# A minibinder against a DUF4369 domain-containing protein

The target was the DUF4369 domain-containing protein from Nonlabens sp. YIK11.

Target sequence: MATFIVNAQDESGTVYLKDGTVKSGLVKSRFFGGFKFKSNESAEAIDYKASEVSGVDVDGKRYRSITIEDGKEINLLLWVEEGKKNLYLRSTTITTASMNGIPSFTTVITYYLEEGNKVTKLGRRLKKKEYSLFEDCPALIQKIKSKDIKRTDMEGIVRYYNQQCGD

Starting binder: SYETKHERNKQRWIKEARRLMIEEKKKGTSKEEFKKILRERLPDADEETIDMFADIYDRYRKQ

Backbone model:
């Protein structure tokens, strides 16, 4: 009996459809984002849109379809912090031209903070005007101001809130 | 935080593909021959990824 999996691109995963259907099979991440699903090695790949699924679990990571850009866009985002405030991460690879036109690849990271029905777009650094998102937790704000928690550590900020502030 | 097997593979593919693009342009390698080289050097990359790198190479070599 063979216990080896040779294809490193396909990984066991789960797709959660909007209608509640749960499909387990092989999930392949695409280079510029998104996923393809196969029910088995020989099946045809299905390219699910973010609007057609509620989420994808693969490689020990959870992705969820989140409506962003004031309702204009649905995207599969990595669920990086769970709690009273949910933090999602969007990772996009873009191609740029560098010196002498040599192709370059840059990864752009964006965070989205969800609480209730509200989703707030955040950069890599928490801006001072965004402190109001955490104003019910003065201890967190003080740790940010004292630099015990860095403004560039969005995941650490939200984790602290969920562990210490959010009940 | 977002380090996945796919992200690690993707970074490895980018590094090798970029190095190959620079070297093969100097040699005048055609797009189709570049795809063959990519398949040999990136055996775990799917055809969608190979085609994407080849398209980028083709635009780069024509500059």
């Amino acid at each position: 009996m063979a216990t080896f999996i040779v294809n490193a691109q396909d990984e066991s995963g789960t797709v959660y459809l909007k209608d509640g259907t749960v499909k387990s099979g092989l999930v392949k991440s695409r280079f510029f984002g998104g996923f393809k699903f196969k029910s088995n090695e020989s099946a045809e790949a299905i390219d699910y849109k973010a609007s057609e699924v509620s989420g994808v679990d693969v490689d020990g990571k959870r992705y969820r379809s989140i409506t962003i850009e004031d309702g204009k866009e649905i995207n599969l985002l990595l669920w990086v912090e769970e709690g009273k405030k949910n933090l999602y991460l969007r990772s996009t690879t873009i191609t740029t031209a560098s010196m002498n036109g040599i192709p370059s690849f840059t990864t752009v990271i964006t965070y989205y903070l969800e609480e209730g029905n509200k989703v707030t777009k955040l950069g890599r650094r928490l801006k001072k005007k965004e402190y109001s998102l955490f104003e019910d937790c003065p201890a967190l704000i003080q740790k940010i101001k004292s630099k015990d928690i860095k403004r560039t550590d969005m995941e650490g900020i939200v984790r602290y809130y969920n562990q210490q502030c959010g009940d | 935080s977002y380090e996945t097997k796919h992200e690690r593979n993707k970074q490895r593919w980018i590094k090798e593909a970029r190095r190959l693009m620079i070297e093969e342009k100097k040699k005048g390698t055609s797009k189709e021959e570049f795809k063959k080289i990519l398949r040999e050097r990136l055996p775990d990359a799917d055809e969608e990824t190979i085609d994407m790198f080849a398209d980028i190479y083709d635009r780069y070599r024509k500059q």

All structures and binding effects described here come from calculation, not experiment.

## The helices and their flanking loops

Trial 1, R18K+M52W+I56V, left predicted binding essentially unchanged, and the starting design was kept. In helix 3, the larger W52 retained the target's F31 and F32 and reached T95 and F105, while the smaller V56 traded F105 for T95. In helix 1, K18 lost arginine's hydrogen bond to the backbone of target P103. Gains and losses may have cancelled.

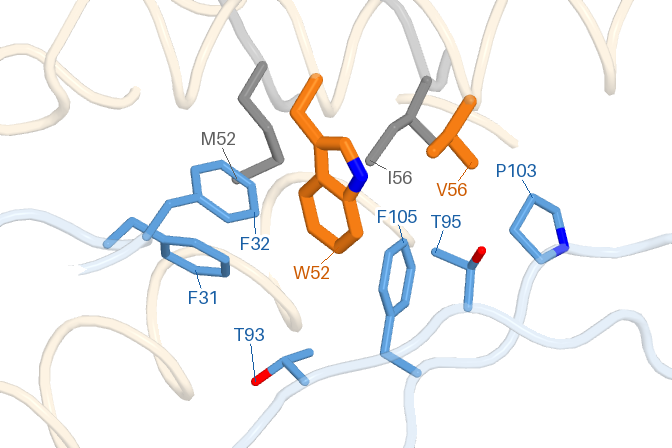
M52W and I56V beside target F31, F32, T95, P103 and F105, with old side chains gray, new ones orange and target residues blue. Here and below, any dashes link polar atoms that lie close in one sampled model; the discussion ignores those that don't recur across predictions.

In trial 2, K5Y+H6S was strongly disfavored by the calculation and was dropped. Early in helix 1, K5 had hydrogen-bonded through its backbone to target D59, and H6 had rested on target S29 while bonding to the R30 backbone. The variant could not be placed reliably; serine may be too short to stand in for histidine.

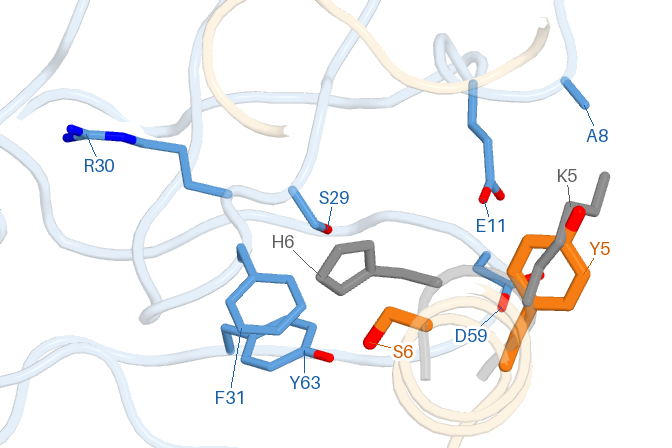
K5Y and H6S, laid onto the earlier design's pose, near target S29, R30 and D59.

Trial 3, H6R+D46E+M52I, also ranked far worse and was discarded. Besides H6, it altered M52, which had lain against target F31 and F32, and loop residue D46, which had a salt bridge to target K28 and a backbone hydrogen bond to Q9. Glutamate preserved the charge, but with no dependable complex, its effect could not be separated from the others.

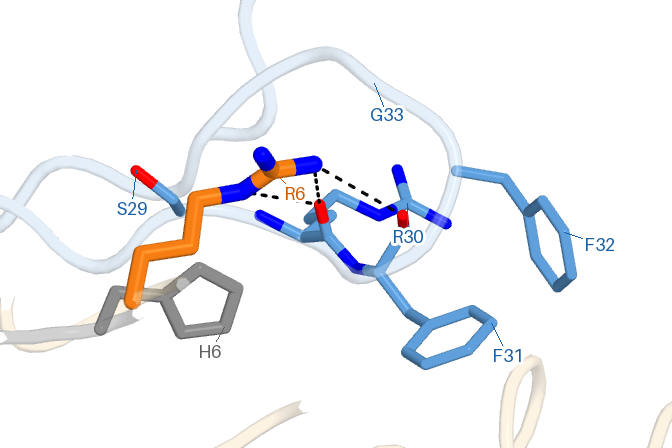
H6R near target S29, R30 and F31.

T4E+R18E+A45Q, in trial 4, greatly reduced predicted binding and was not kept. T4 had touched target K61, and A45 had only grazed target Q9. Glutamate at 18 could not donate arginine's hydrogen bond to the target's P103 backbone, a possible cost, though the new binding arrangement was too uncertain to inspect.

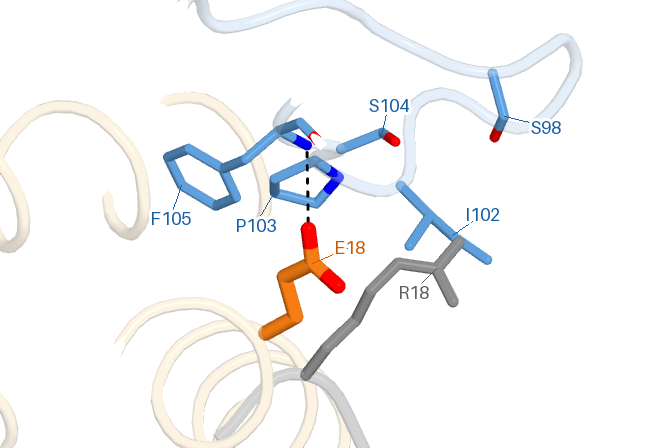
R18E near target I102, P103 and F105.

Trial 5 introduced H6T+A45Y+D46H, which was predicted to be highly deleterious and was set aside. The model found no convincing placement. Losing both the H6 ring and the negative charge facing target K28 could explain this, as could the added bulk at binder position 45.

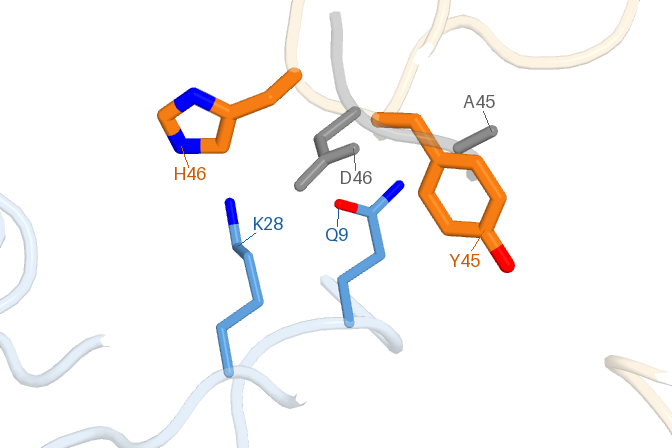
D46H and A45Y, laid onto the earlier design's pose, beside target Q9 and K28.

The Y2R+F53L variant of trial 6 was predicted to bind far more weakly and was rejected. Near the N-terminus, Y2 had covered target L89 and I109; R2 instead lay along L78, V80 and L89 and paired with E155, which binder S1 released. In helix 3, L53 kept target F105 but lost F31. The missing aromatic rings may have outweighed the new salt bridge.

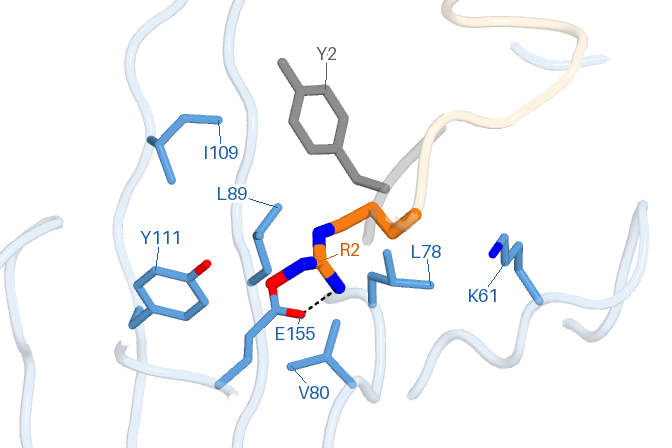
Y2R among target L78, V80, L89, I109 and E155.

Trial 7, D44Q+Q63R, ranked much worse and was not carried forward. Loop residue 44, formerly just brushing target Q9, now touched A8 and bonded through its backbone to K28, while C-terminal R63 settled against target G101. Binder D46 lost its salt bridge to K28, but contacts were gained elsewhere, so the size of the drop remained unexplained.

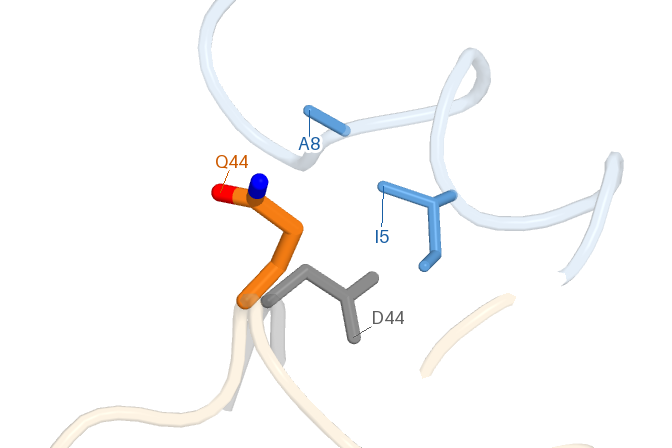
D44Q near target I5 and A8, with the old binder laid onto the new pose.

Predicted binding was sharply reduced in trial 8 by K5R+M52Q, and both mutations were abandoned. No trustworthy complex emerged. Arginine kept the positive charge near target D59, whereas glutamine brought a polar amide to methionine's place against target F31 and F32, a plausibly poor match for those rings.

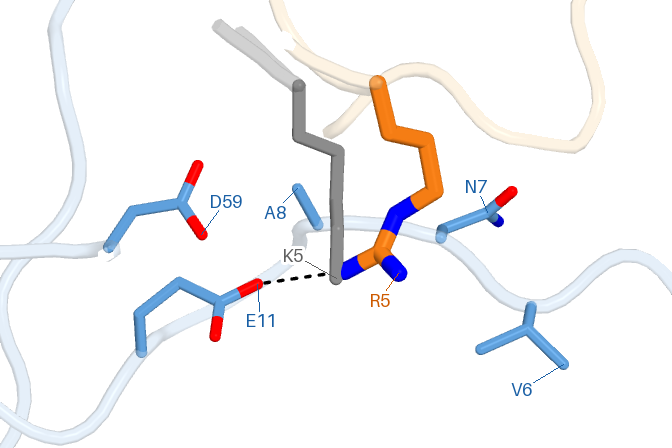
K5R near target A8, E11 and D59.

In trial 9, the calculation heavily disfavored E3Y+D44N+A45R, leaving the starting design in place. All three loop positions had been peripheral; Y3 and N44 stayed so, while R45 met target A8. The binder shifted, and its K5 and H6 lost their hydrogen bonds to target D59 and R30. New contacts around target I102 apparently did not compensate.

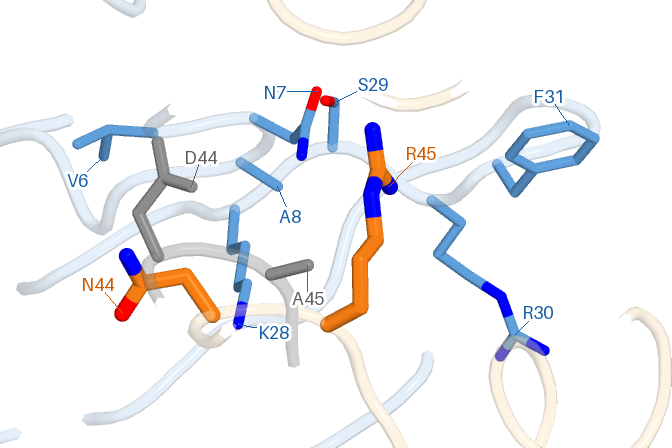
D44N and A45R near target V6, A8 and K28.

Trial 10, S1E+D46N, was predicted to be very deleterious and was dropped. S1 had hydrogen-bonded to target K61 and E155, so glutamate there risked repulsion from E155. Asparagine at 46 kept aspartate's shape without its charge for target K28. Either could have mattered, but the modelled complex was too doubtful to tell.

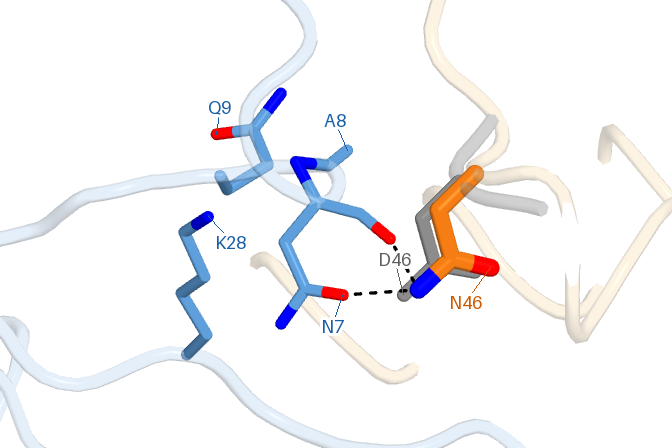
D46N near target Q9 and K28.

K5N+D44F+E48W ranked far worse in trial 11 and was discarded. E48, in helix 3, had formed salt bridges with target R30 and K36, which tryptophan cannot do. The variant also lost the charge at 5 and put a large ring at the lightly engaged position 44. Its position on the target remained unresolved.

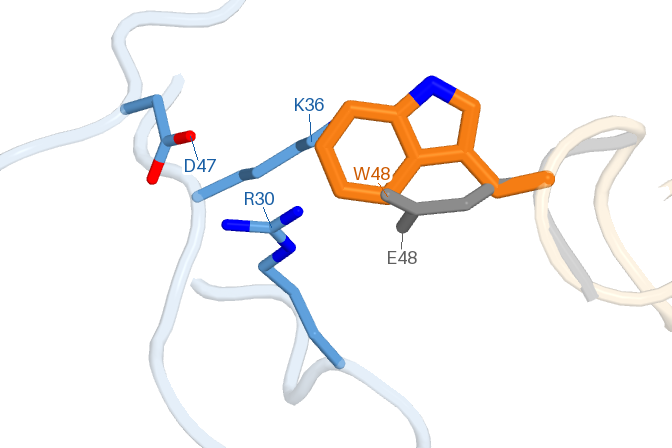
E48W, laid onto the earlier design's pose, near target R30 and K36.

Trial 12 combined W13I+E23I+L42I, was predicted to bind much more weakly, and was not retained. In helix 1, I13 touched target F31 where tryptophan had touched Q9; positions 23 and 42 had no lasting target contact before or after. The binder moved and lost the grip of K5 and H6, suggesting an indirect cost to its alignment.

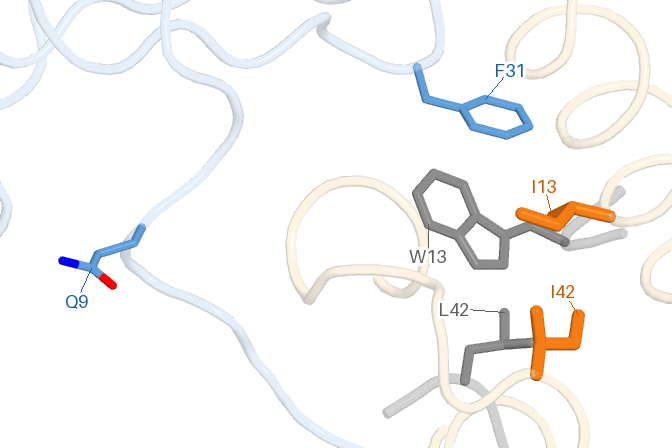
W13I and L42I with target Q9 and F31.

## The ends of helix 1

With K5E+R18I+I22L, trial 13 showed greatly reduced predicted binding, so the variant was rejected. E5 put a negative charge close to target E11 and D59, a likely source of repulsion. I18 met target F105 but gave up I102 and the hydrogen bond to P103, while L22 preserved isoleucine's contact with I102.

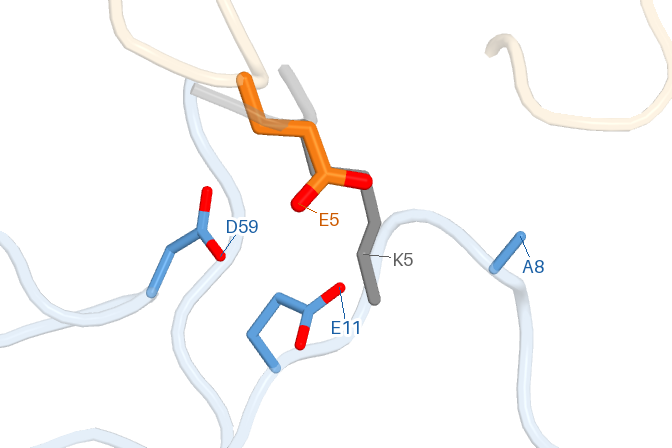
K5E beside target A8, E11 and D59.

Trial 14, K5Y+Q11L+A45S, was strongly disfavored by the calculation and was dropped. Binder Q11 and A45 had only skimmed target T107 and Q9, respectively. That cast suspicion on the loss of lysine beside the target's acidic D59, although no credible complex was available to check.

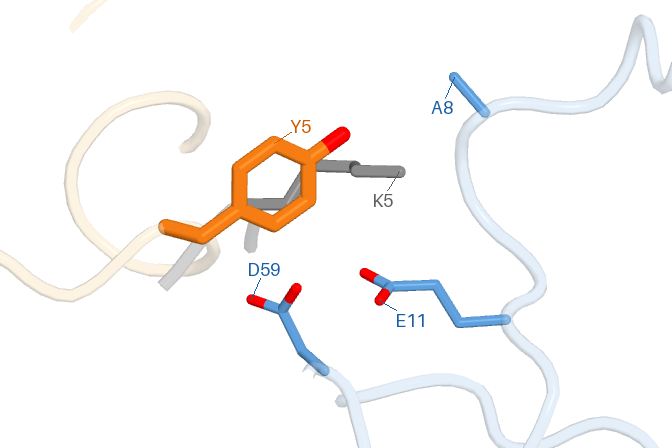
K5Y, laid onto the earlier design's pose, near target E11 and D59.

In trial 15, Y2F+E3K improved predicted binding and became the best design so far. F2 gave up tyrosine's contacts with target L89 and I109. K3, replacing a glutamate that had hardly engaged target K61, bonded to it through its backbone, lay across L78, V80 and L89, and formed a salt bridge with E155. Lysine's greasy stem and charged tip seemed suited to this patch, though R2 had made similar contacts in the poorly ranked trial 6. Binder K5 also paired with target E11, and E7 bonded to S91.

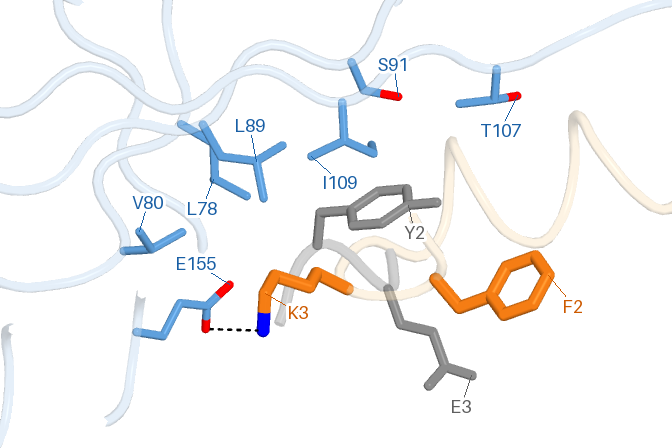
E3K and Y2F near target L78, V80, L89, I109 and E155.

## The aromatic patch and the central loop

Trial 16 added F2L+I14V+M52W to that design; it ranked better and became the best design so far. L2 regained target L89, and V14 kept isoleucine's contacts with target F31 and F105. W52 extended methionine's coverage of F31 and F32 to T93, T95 and F105, plausibly burying more surface, though it had brought no net gain in trial 1's combination. The binder shifted: K3 left target K61, L78 and V80, K5 gained a salt bridge to D59, and W13 and E16 reached V6.

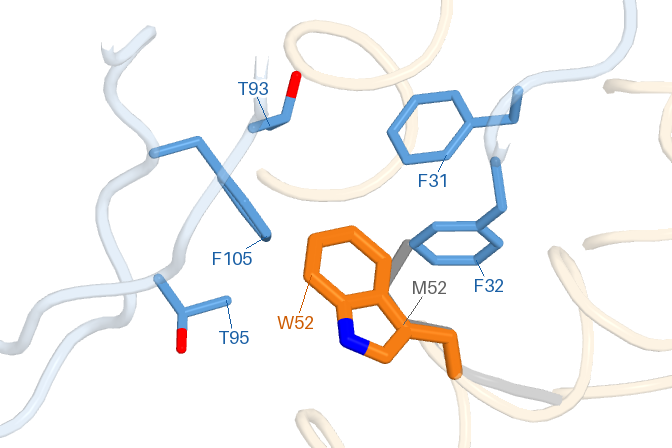
M52W against target F31, F32, T93, T95 and F105, with the old binder laid onto the new pose.

R12I+R41E+F53K, in trial 17, was predicted to be severely deleterious and was not kept. R12 had touched target V6, and R41, in helix 2, had rested on target F4 with a backbone-to-backbone hydrogen bond to V6. Lysine at 53 put a charge where a ring had met target F31 and F105. This looked unfavorable, but the variant could not be positioned with confidence.

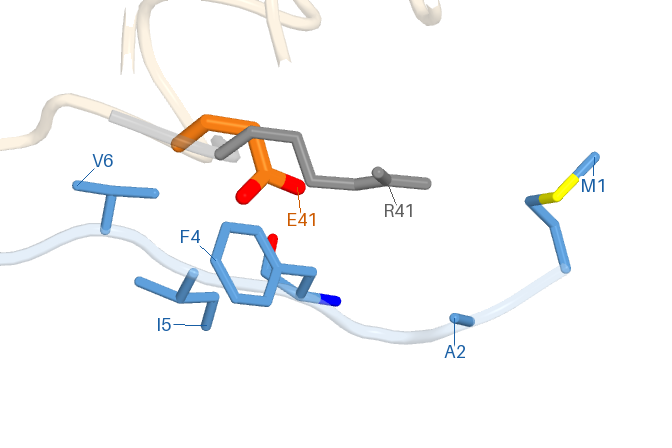
R41E, laid onto the earlier design's pose, near target F4, I5 and V6.

The W13M+L42I+D44M variant of trial 18 was predicted to bind more tightly and became the best design so far. M13 kept target F31 but released V6, which I42 touched as leucine had. M44 exchanged aspartate's salt bridge to target K28 and hydrogen bond to A8 for a position along V6, N7 and A8, with a backbone hydrogen bond to N7. Binder R12 and P43 also engaged N7. A closer fit to the target's N-terminal segment may explain the gain. L42I had also appeared in trial 12, so its own contribution was unclear.

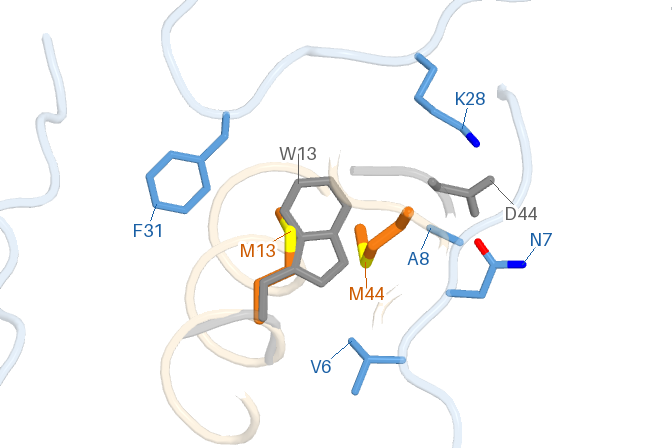
D44M and W13M near target V6, N7, A8, K28 and F31.

Trial 19, E7S+M44N+Y60S, reduced predicted binding and was not adopted. S7 lost glutamate's hydrogen bond to target S91. N44 hydrogen-bonded to target N7, A8 and K28 but left V6. In helix 3, S60 kept only target I102 of the G101–P103 stretch that tyrosine had covered. The added polar contacts apparently did not repay these losses.

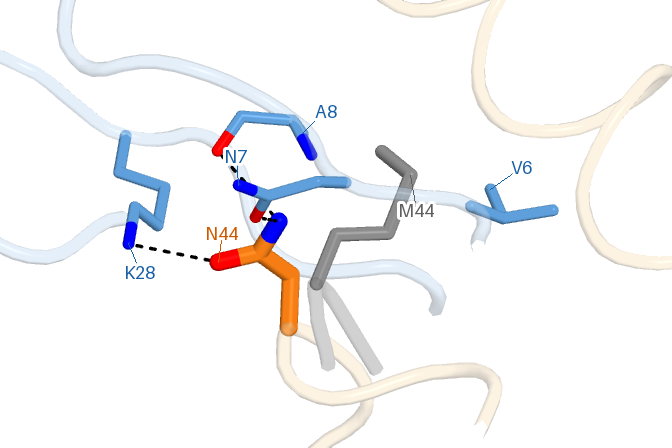
M44N beside target V6, N7, A8 and K28.

## The interface as a whole

The best design overall came from trial 18. It carried Y2L+E3K+W13M+I14V+L42I+D44M+M52W and ranked far better than the start, with a confidently predicted interface.

Final binder: SLKTKHERNKQRMVKEARRLMIEEKKKGTSKEEFKKILRERIPMADEETIDWFADIYDRYRKQ

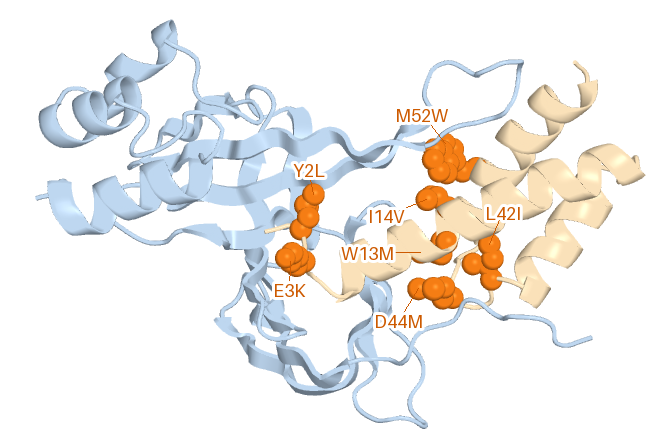
The whole final complex, with the target pale blue, the binder pale orange and side chains that differ from the start as orange spheres.

Because mutations were always tested in groups, the preferences at individual positions are inferences. The predictions favor a nonpolar face over target F31, F32 and F105, supplied by binder M13, V14, W52, F53 and I56. Binder M21, I22 and Y60 extend it over the target's G101–P103 loop, where R18 donates a backbone-directed hydrogen bond. At the other edges, they favor leucine at binder position 2 against target L89 and I109, and the binder's R41–M44 stretch, with a flexible nonpolar residue at 44, along the target's N-terminal segment.

Around this core, the predictions favor lysine at binder position 5 beside target E11 and D59, histidine at 6 against S29, a hydrogen-bonding glutamate at 7 for S91, and acidic residues at 46 and 48 facing R30. Every variant that replaced binder K5, H6, D46 or F53 ranked far worse, even with similar side chains. Lysine at 3 arrived with an improvement, although its contacts did not persist. The calculations argue against placing acids beside the target's acidic residues, putting polar or charged groups on its aromatic patch, and adding peripheral contacts at the expense of those that hold helix 1 in place.